# Tuning a minibinder against a putative universal stress protein

The target was a putative universal stress protein from an unclassified Halodesulfovibrio: MKPQKILVPIDGSIPSKNAAKYAASLASQNGAKVILLHVYGPISQLLSGKGLQLVKEELSGHAEKLLQEYKVLLEDCGASVTTISRAGGTGNVILNVADEIGCDLIVMGSRGHSAIEGAIMGSVAIKVLHGAKCPVLVTRQLREYYPDQACFV

The starting binder had 71 residues: SEDEEMEEFFRQALRLFLENAIQGVAMRVSKKMKKFARKLRRDQRKAAEAEGLPFSLTIQYDDGEVESESN

Co-folded model of the target and the binder:
């Protein structure tokens, strides 16, 4: 069965932007939809009351703006795109959201903003590969330069 | 069949990646797809070599087996 619901975790990095563009192109070619997920936090367990509320509002506002940037990035790809944001540990949230929405494919970049030079895959991608209950595809850009302008055909 | 559709999706995905100098570096698939996944990895290595690109692909199966290969 070909994928109908593709979950794409994003964090604003070039690898996640590229993963989102590829997922949208594949979704368009296969009649699937893309669900973008941004995970923010975790938020300190020592925060409470008004301080907790202010941090949550700031992080969720940033998440909303970031997800809108990706929706604009993907608007010409021809795929249906929706968005989710969640607080928590990135790997666990990805796996929990994948189960919650019943996605049938996860597409993600191999690394995020956490730039450990020389590492092929970040810890989040490794965790998702091990814990996912659906197929996963992890990508990496190999060229120094890359056209960022449009979705792939 | 369902398996054939997912196989075609992965072929299409990796072809799109190669055309754009992108590499799939890991995938997770069902254990029933082991024969397909191994052939796909071999074909991807050949395509990467023809383009002068490095190759690395880790395959995680849902039975816990992991296969890694790079050049």
């Amino acid at each position: 069965m070909k994928p109908q619901k593709i979950l794409v975790p994003i964090d604003g990095s070039i690898p996640s932007k590229n993963a989102a563009k590829y997922a949208a192109s594949l979704a368009s070619q296969n009649g699937a939809k893309v669900i973008l997920l941004h995970v923010y936090g975790p938020i300190s367990q020592l925060l409470s009351g008004k301080g907790l509320q202010l941090v949550k509002e700031e992080l969720s506002g940033h998440a909303e703006k970031l997800l809108q940037e990706y929706k604009v990035l993907l608007e010409d790809c021809g795929a249906s795109v929706t968005t989710i944001s969640r607080a928590g540990g990135t790997g666990n949230v990805i796996l929990n959201v994948a189960d919650e929405i019943g996605c049938d494919l996860i597409v993600m970049g191999s690394r995020g903003h956490s730039a450990i030079e020389g590492a092929i895959m970040g810890s989040v991608a490794i965790k998702v590969l091990h814990g996912a209950k659906c197929p996963v595809l992890v990508t990496r850009q190999l060229r120094e330069y890359y056209p960022d302008q449009a979705c792939f055909v | 069949s369902e398996d054939e559709e997912m196989e075609e999706f992965f072929r299409q995905a990796l072809r799109l990646f190669l055309e754009n100098a992108i590499q799939g570096v890991a995938m997770r698939v069902s254990k029933k797809m082991k024969k397909f996944a191994r052939k796909l990895r071999r074909d991807q290595r050949k395509a990467a070599e023809a383009e002068g690109l490095p190759f690395s692909l880790t395959i995680q199966y849902d039975d816990g087996e992991v296969e890694s290969e790079s050049n």

The site had two parts. The binder's first helix lay across the target's Pro3, Tyr22, Leu26, Leu105, Pro135 and Leu137, a largely hydrophobic surface. Its first strand paired with the target strand running from Val136 to Arg140, with target Met121, Leu129 and His130 nearby. All structures and outcomes here were computed, and none was confirmed by experiment.

Each round made replacements in the working design, the best so far, and was judged against it.

## Round 1

Asn20Leu + Arg28Ile touched both parts of the site. Binder Asn20 had rested on target Phe152, while Arg28 lay against target Leu129, Ala132 and Val136 and hydrogen-bonded to their backbone. The pair was predicted to weaken binding greatly, and no reliable pose emerged. Isoleucine cannot donate side-chain hydrogen bonds, a plausible cost, though either replacement could have been responsible.

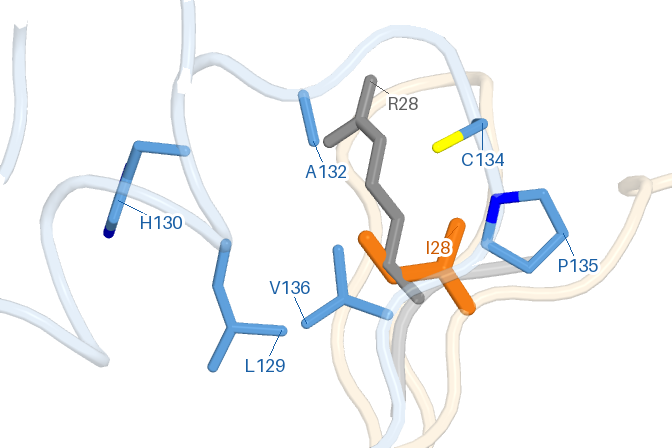
Arg28Ile near target Leu129, Ala132 and Val136, with the old side chain gray, the new one orange and target residues blue. These views use one predicted model apiece and draw its polar contacts as dashes; the discussion ignores those that don't recur across predictions.

## Round 2

Next came Leu14Val + Gln23Arg + Leu53Ile. In the binder, Leu14 grazed target Leu137, Gln23 paired with target Arg140 and touched Leu142, and Leu53 had no lasting contact. The predicted effect was strongly negative, leaving the complex without a dependable pose. An arginine near target Arg140 and Arg143 might have been repelled, but that idea was not tested alone.

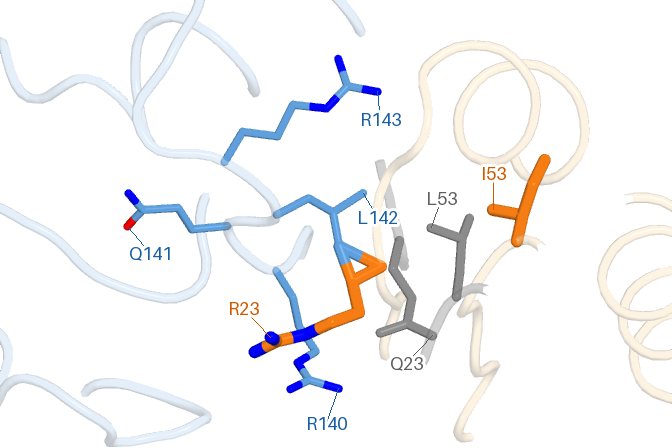
Gln23Arg and Leu53Ile beside target Arg140, Leu142 and Arg143.

## Round 3

Glu5Asp + Ala13Asn + Phe17His altered the binder's first helix. Glu5 had contacted target Met1 and Lys2, Ala13 target Leu26, and Phe17 target Tyr22, Leu137 and Thr139. Affinity was expected to fall sharply, and the binder could not be placed with confidence. Two nonpolar side chains had turned polar against a greasy surface, which probably hurt.

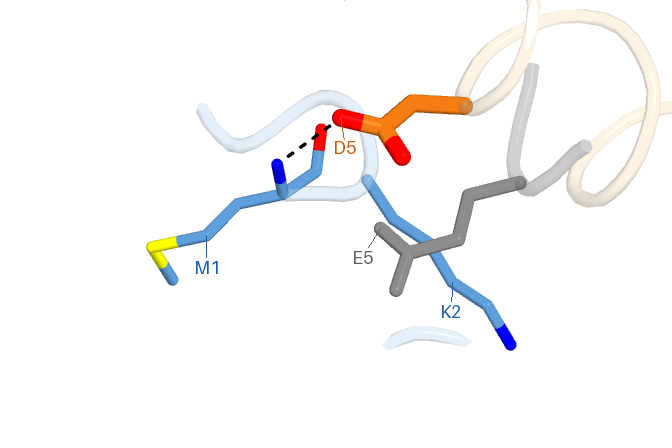
Glu5Asp next to target Met1 and Lys2.

## Round 4

Ala26Ser + Arg28Tyr changed the binder's pairing strand. Ala26 sat against target Met121, Leu129 and Val138, and Arg28 bonded to the backbone of target Leu129 and Ala132. This variant was predicted to bind far more weakly and had no trustworthy pose. A rigid tyrosine would probably struggle to reproduce arginine's bonds, though the serine's share was unknown.

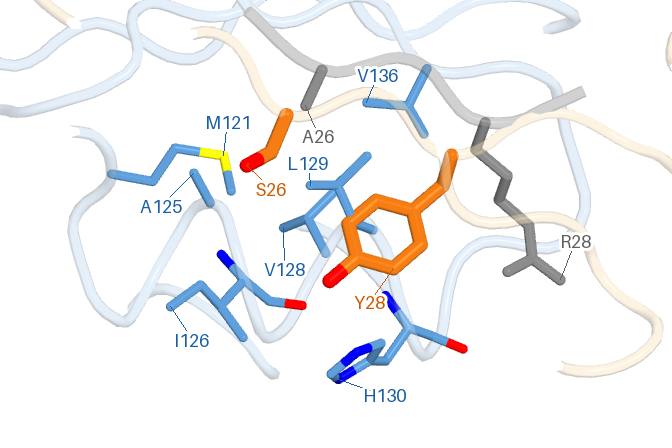
Arg28Tyr and Ala26Ser laid onto the earlier design's pose, near target Met121, Leu129 and Val136.

## Round 5

Arg28Lys + Gln60Val + Ser70Asp followed. Binder Arg28 reached the target backbone at Leu129 and Ala132, Gln60 hydrogen-bonded to target His130, and Ser70 made no steady contact. Together they were predicted to strengthen binding greatly, and this became the working design.

Lys28 kept those backbone bonds and added one to target His130. Val60 settled against target Leu129, while Asp70 stayed clear of the interface. A retained positive charge and a new hydrophobic contact may both have helped.

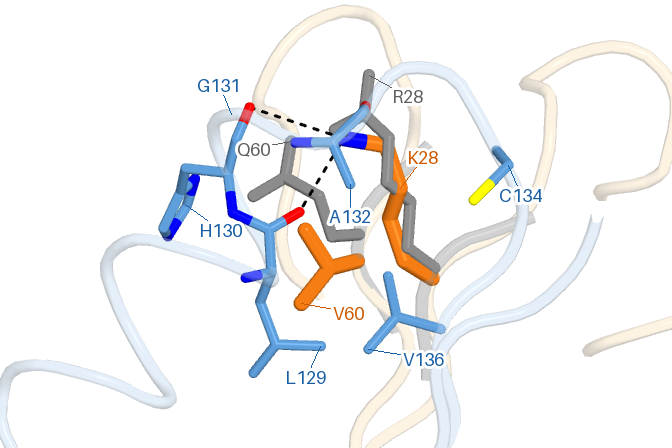
Arg28Lys and Gln60Val around target Leu129, His130 and Ala132.

## Round 6

Val60Gln restored the original residue where binder Val60 had been touching target Leu129. The reversal was expected to reduce affinity, so valine stayed. Glutamine contacted target Leu129 and His130 and even bonded to the Leu129 backbone. Valine thus contributed on its own, perhaps because it favors strands and costs less to bury than an amide.

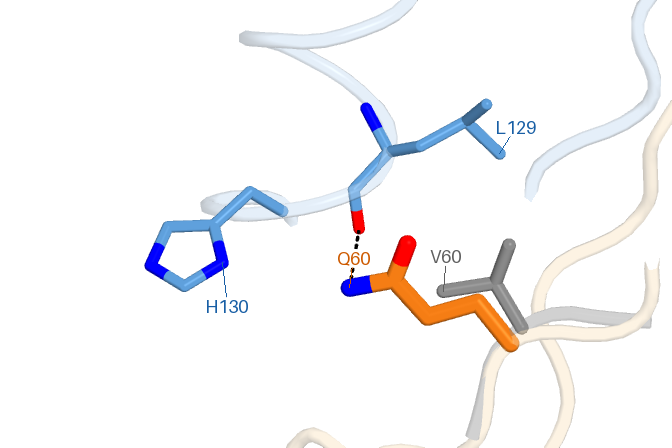
Val60Gln beside target Leu129 and His130.

## Round 7

Phe10Tyr + Ala26Tyr introduced two tyrosines into the binder. Phe10 had lain on target Pro135 and Leu137, and Ala26 on target Met121, Leu129 and Val138. The predicted effect was negative. Tyr10 kept only Leu137, Tyr26 retained alanine's partners, and binder Val60 lost target Leu129. The bulkier ring at 26 may have crowded that contact, although the two replacements were not separated.

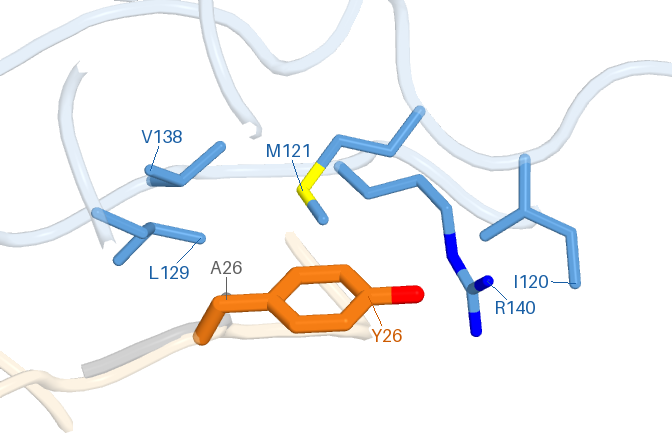
Ala26Tyr among target Met121, Leu129 and Val138.

## Round 8

Phe9Met replaced a binder ring nestled among target Pro3, Leu26, Asn30 and Leu105. It was predicted to weaken binding. Methionine reached the same residues, though binder Gln12 lost its hydrogen bond to target Gln29. The contacts explained little, but a flat, rigid ring may fill this hollow better than a flexible chain.

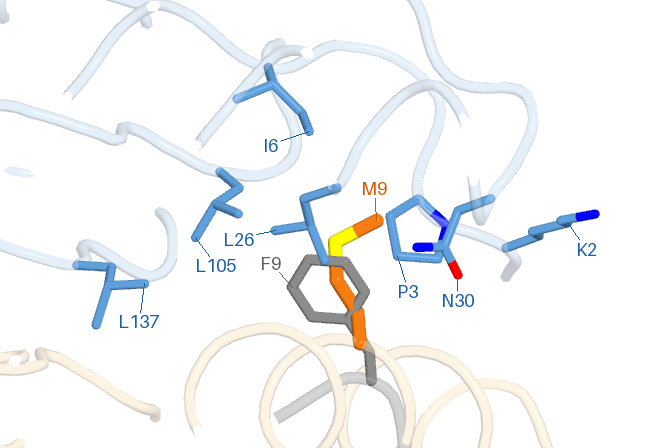
Phe9Met among target Pro3, Leu26, Asn30 and Leu105.

## Round 9

Glu2Trp + Phe10Val + Leu16Phe ran along the binder's first helix. Glu2 had contacted target Met1, Phe10 target Pro135 and Leu137, and Leu16 target Tyr22, Leu26 and Val153. A large drop in affinity was predicted.

Trp2 moved to target Pro135 and Phe16 met target Tyr22, Ser25, Leu26 and Phe152, but Val10 held no steady contact. Binder Gln12 also lost its bonds to target Gln29 and Asn30. Added bulk elsewhere apparently could not make up for these losses.

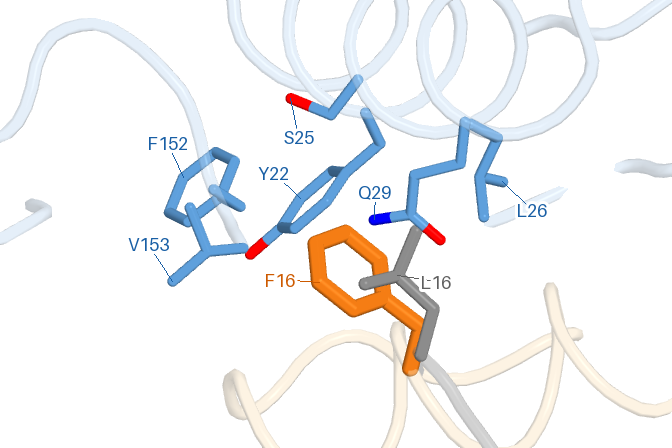
Leu16Phe near target Tyr22, Ser25, Leu26 and Phe152.

## Round 10

Phe10Trp + Ala13Asp enlarged the binder ring on target Pro135 and Leu137 and put a charge where Ala13 met target Tyr22 and Leu26. The pair was expected to reduce affinity severely, and no convincing pose was found. Burying a carboxylate against leucine is costly, and tryptophan may also have been too large.

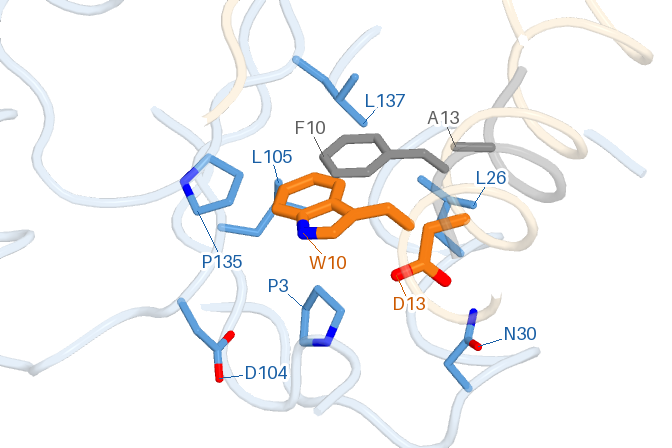
Ala13Asp and Phe10Trp laid onto the earlier design's pose, near target Leu26, Pro135 and Leu137.

## Round 11

Gly24Val + Lys28Arg returned to the binder's first strand. Gly24 had paired with the backbone of target Arg140, and Lys28 bonded to that of target Leu129, His130 and Ala132. The predicted effect was positive, and both were carried forward.

Arg28 kept lysine's bonds and also rested on target Ala132. Val24 only brushed target Leu137, Val138 and Thr139, while binder Ile22 gained a contact with target Gln141. Valine may have steadied the strand, but the credit could not be divided.

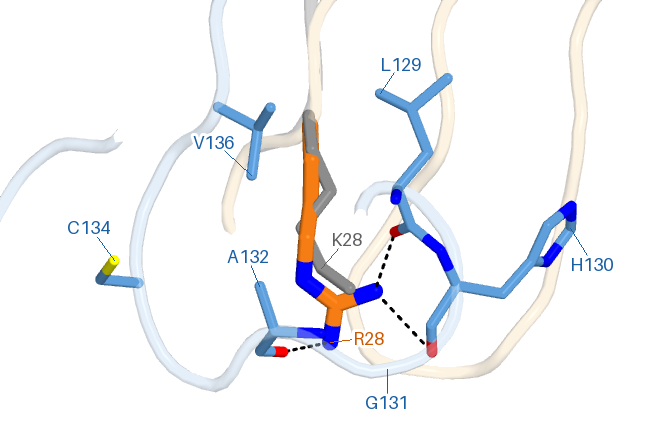
Lys28Arg beside target Leu129, His130 and Ala132.

## Round 12

Phe9His + Phe10Gln + Glu19Leu came next. The two binder rings had covered target Pro3, Leu26, Asn30, Leu105, Pro135 and Leu137, whereas Glu19 only skimmed target Val153. Binding was predicted to weaken greatly. None of the new side chains held a steady contact, and binder Glu2 and Val60 lost contacts too. The helix had probably lost its hydrophobic anchor.

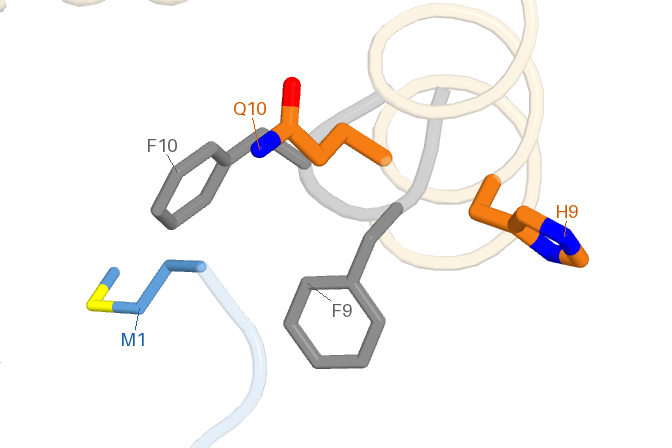
Phe9His and Phe10Gln near target Met1, with the old binder laid onto the new pose.

## Round 13

In Glu2Asp + Gln23Asn + Val66Lys, the binder's old residues had touched target Met1, target Arg140 and Leu142, and, faintly, target His130, respectively. Predicted affinity was essentially unchanged, and the working design stayed. Asp2 kept Met1, Lys66 had no steady partner, and Asn23 lost a side-chain bond to Arg140 while preserving the backbone pairing. That side-chain bond therefore seemed dispensable.

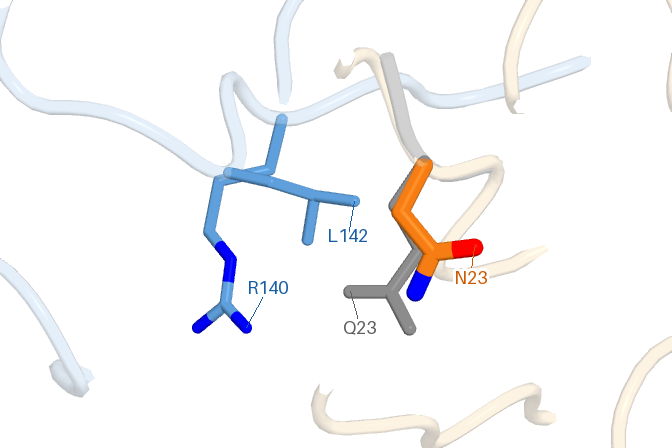
Gln23Asn beside target Arg140 and Leu142.

## Round 14

Phe9Met + Gln23Tyr replaced the binder ring among target Pro3, Leu26, Asn30 and Leu105, along with the glutamine contacting target Arg140 and Leu142. The predicted effect was large and negative. Met9 now reached only Pro3 and Leu105, and Tyr23 kept the backbone pairing and Leu142 but lacked the side-chain bond. Since Phe9Met alone had already been unfavorable, tyrosine may have compounded the loss.

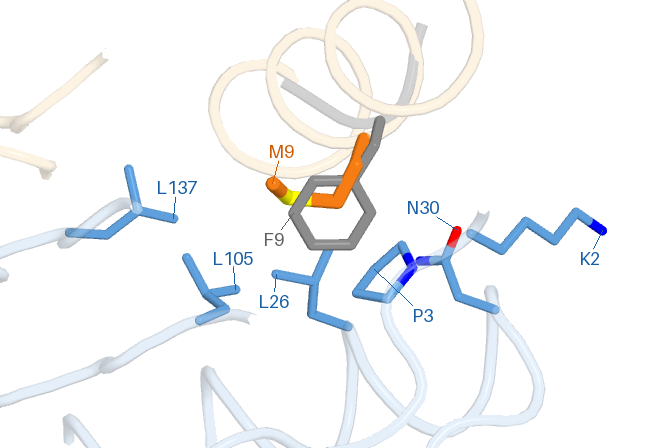
Phe9Met with target Pro3, Leu26, Asn30 and Leu105.

## Round 15

Phe10Ala + Ala26Met + Arg28His altered three binder contacts: Phe10 on target Pro135 and Leu137, Ala26 on target Met121, Leu129 and Val138, and Arg28 on the target backbone around His130. The combination was expected to reduce affinity greatly and gave no credible pose. Removing a ring, crowding the strand and shortening the hydrogen-bond donor were all plausible causes.

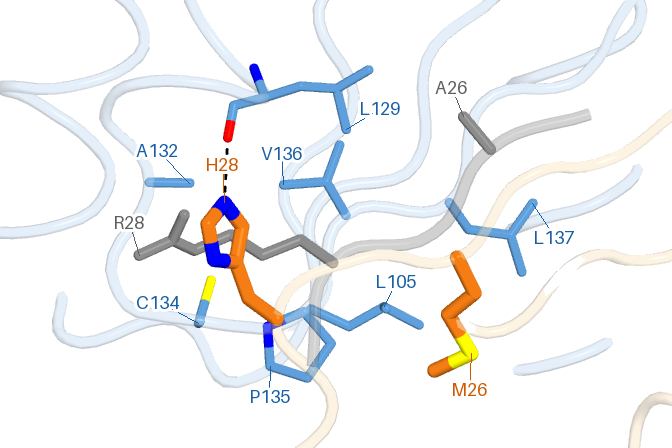
Arg28His and Ala26Met near target Leu129, Ala132 and Val136.

## Round 16

Ala26Ser, now alone, added a hydroxyl where binder Ala26 faced target Met121, Leu129 and Val138. It made no appreciable difference to predicted binding and was not kept. Serine preserved those contacts and the backbone pairing, so being small seemed sufficient here. That pointed to Arg28Tyr as the likelier problem in round 4, although the background had since changed.

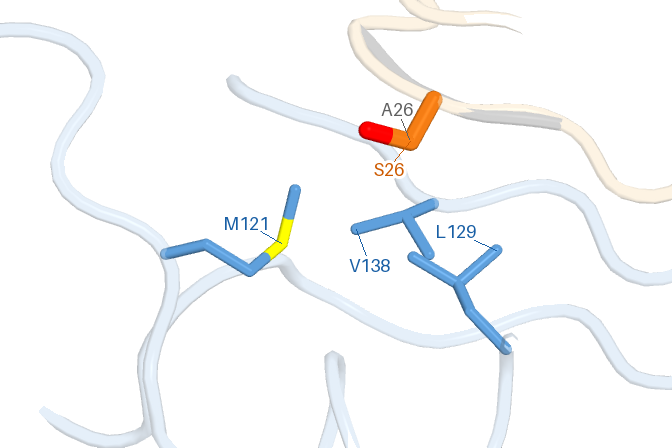
Ala26Ser against target Met121, Leu129 and Val138.

## Round 17

Ala13Pro put proline inside the binder's first helix, where alanine had touched target Leu26 and made a backbone hydrogen bond to target Tyr22. It was predicted to strengthen binding and was adopted.

Pro13 itself only grazed Tyr22, but its neighbors rearranged. Binder Phe9 gained target Met1 while losing Asn30, Gln12 met target Leu26, and Arg15 bonded to target Ser25. Binder Glu2 and Met6 lost contacts near the target's N-terminus. Proline usually disrupts helices, and here a kink may have reseated this one favorably.

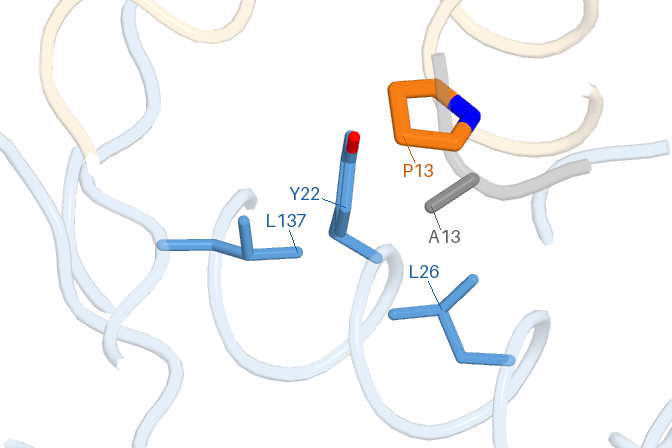
Ala13Pro near target Tyr22, Leu26 and Leu137.

## The resulting design

The best design carried Ala13Pro + Gly24Val + Gln60Val + Ser70Asp, with Arg28 restored: SEDEEMEEFFRQPLRLFLENAIQVVAMRVSKKMKKFARKLRRDQRKAAEAEGLPFSLTIVYDDGEVESEDN

It was predicted to bind far more strongly than the starting binder, with a confidently modelled interface.

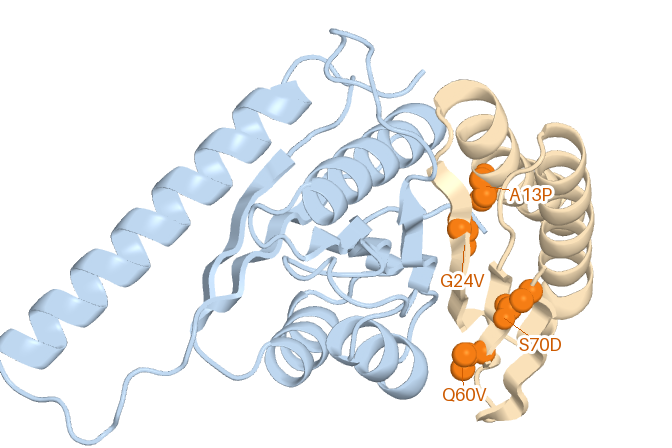
The final complex, with the target pale blue, the binder pale orange and side chains that differ from the start as orange spheres.

## What the target wants

The predictions favor a binder strand paired with target Val136 to Arg140 through binder positions 23, 25, 26 and 28. Position 26 suits a small residue, alanine or serine. Position 28 suits a long, positive donor, arginine or lysine, that can reach the target backbone at Leu129, His130 and Ala132. Nearby, valine is preferred to glutamine at binder position 60. Val24 was favorable together with Arg28, while Asp70 had no demonstrated role.

On the binder's helix, the predictions favor phenylalanine at 9, against target Pro3 and Leu105, and proline over alanine at 13. Binder Leu16 and Ile22 cover target Tyr22 and Phe152 in the final model. Phe10 is worth keeping with less certainty: every variant replacing it fared worse, but all had other replacements, and it was not among the final steady contacts.

The main things to avoid are methionine at binder position 9 and, on evidence from combined replacements only, polar side chains on the helix's hydrophobic face, bulk at 26, and isoleucine, tyrosine or histidine at 28.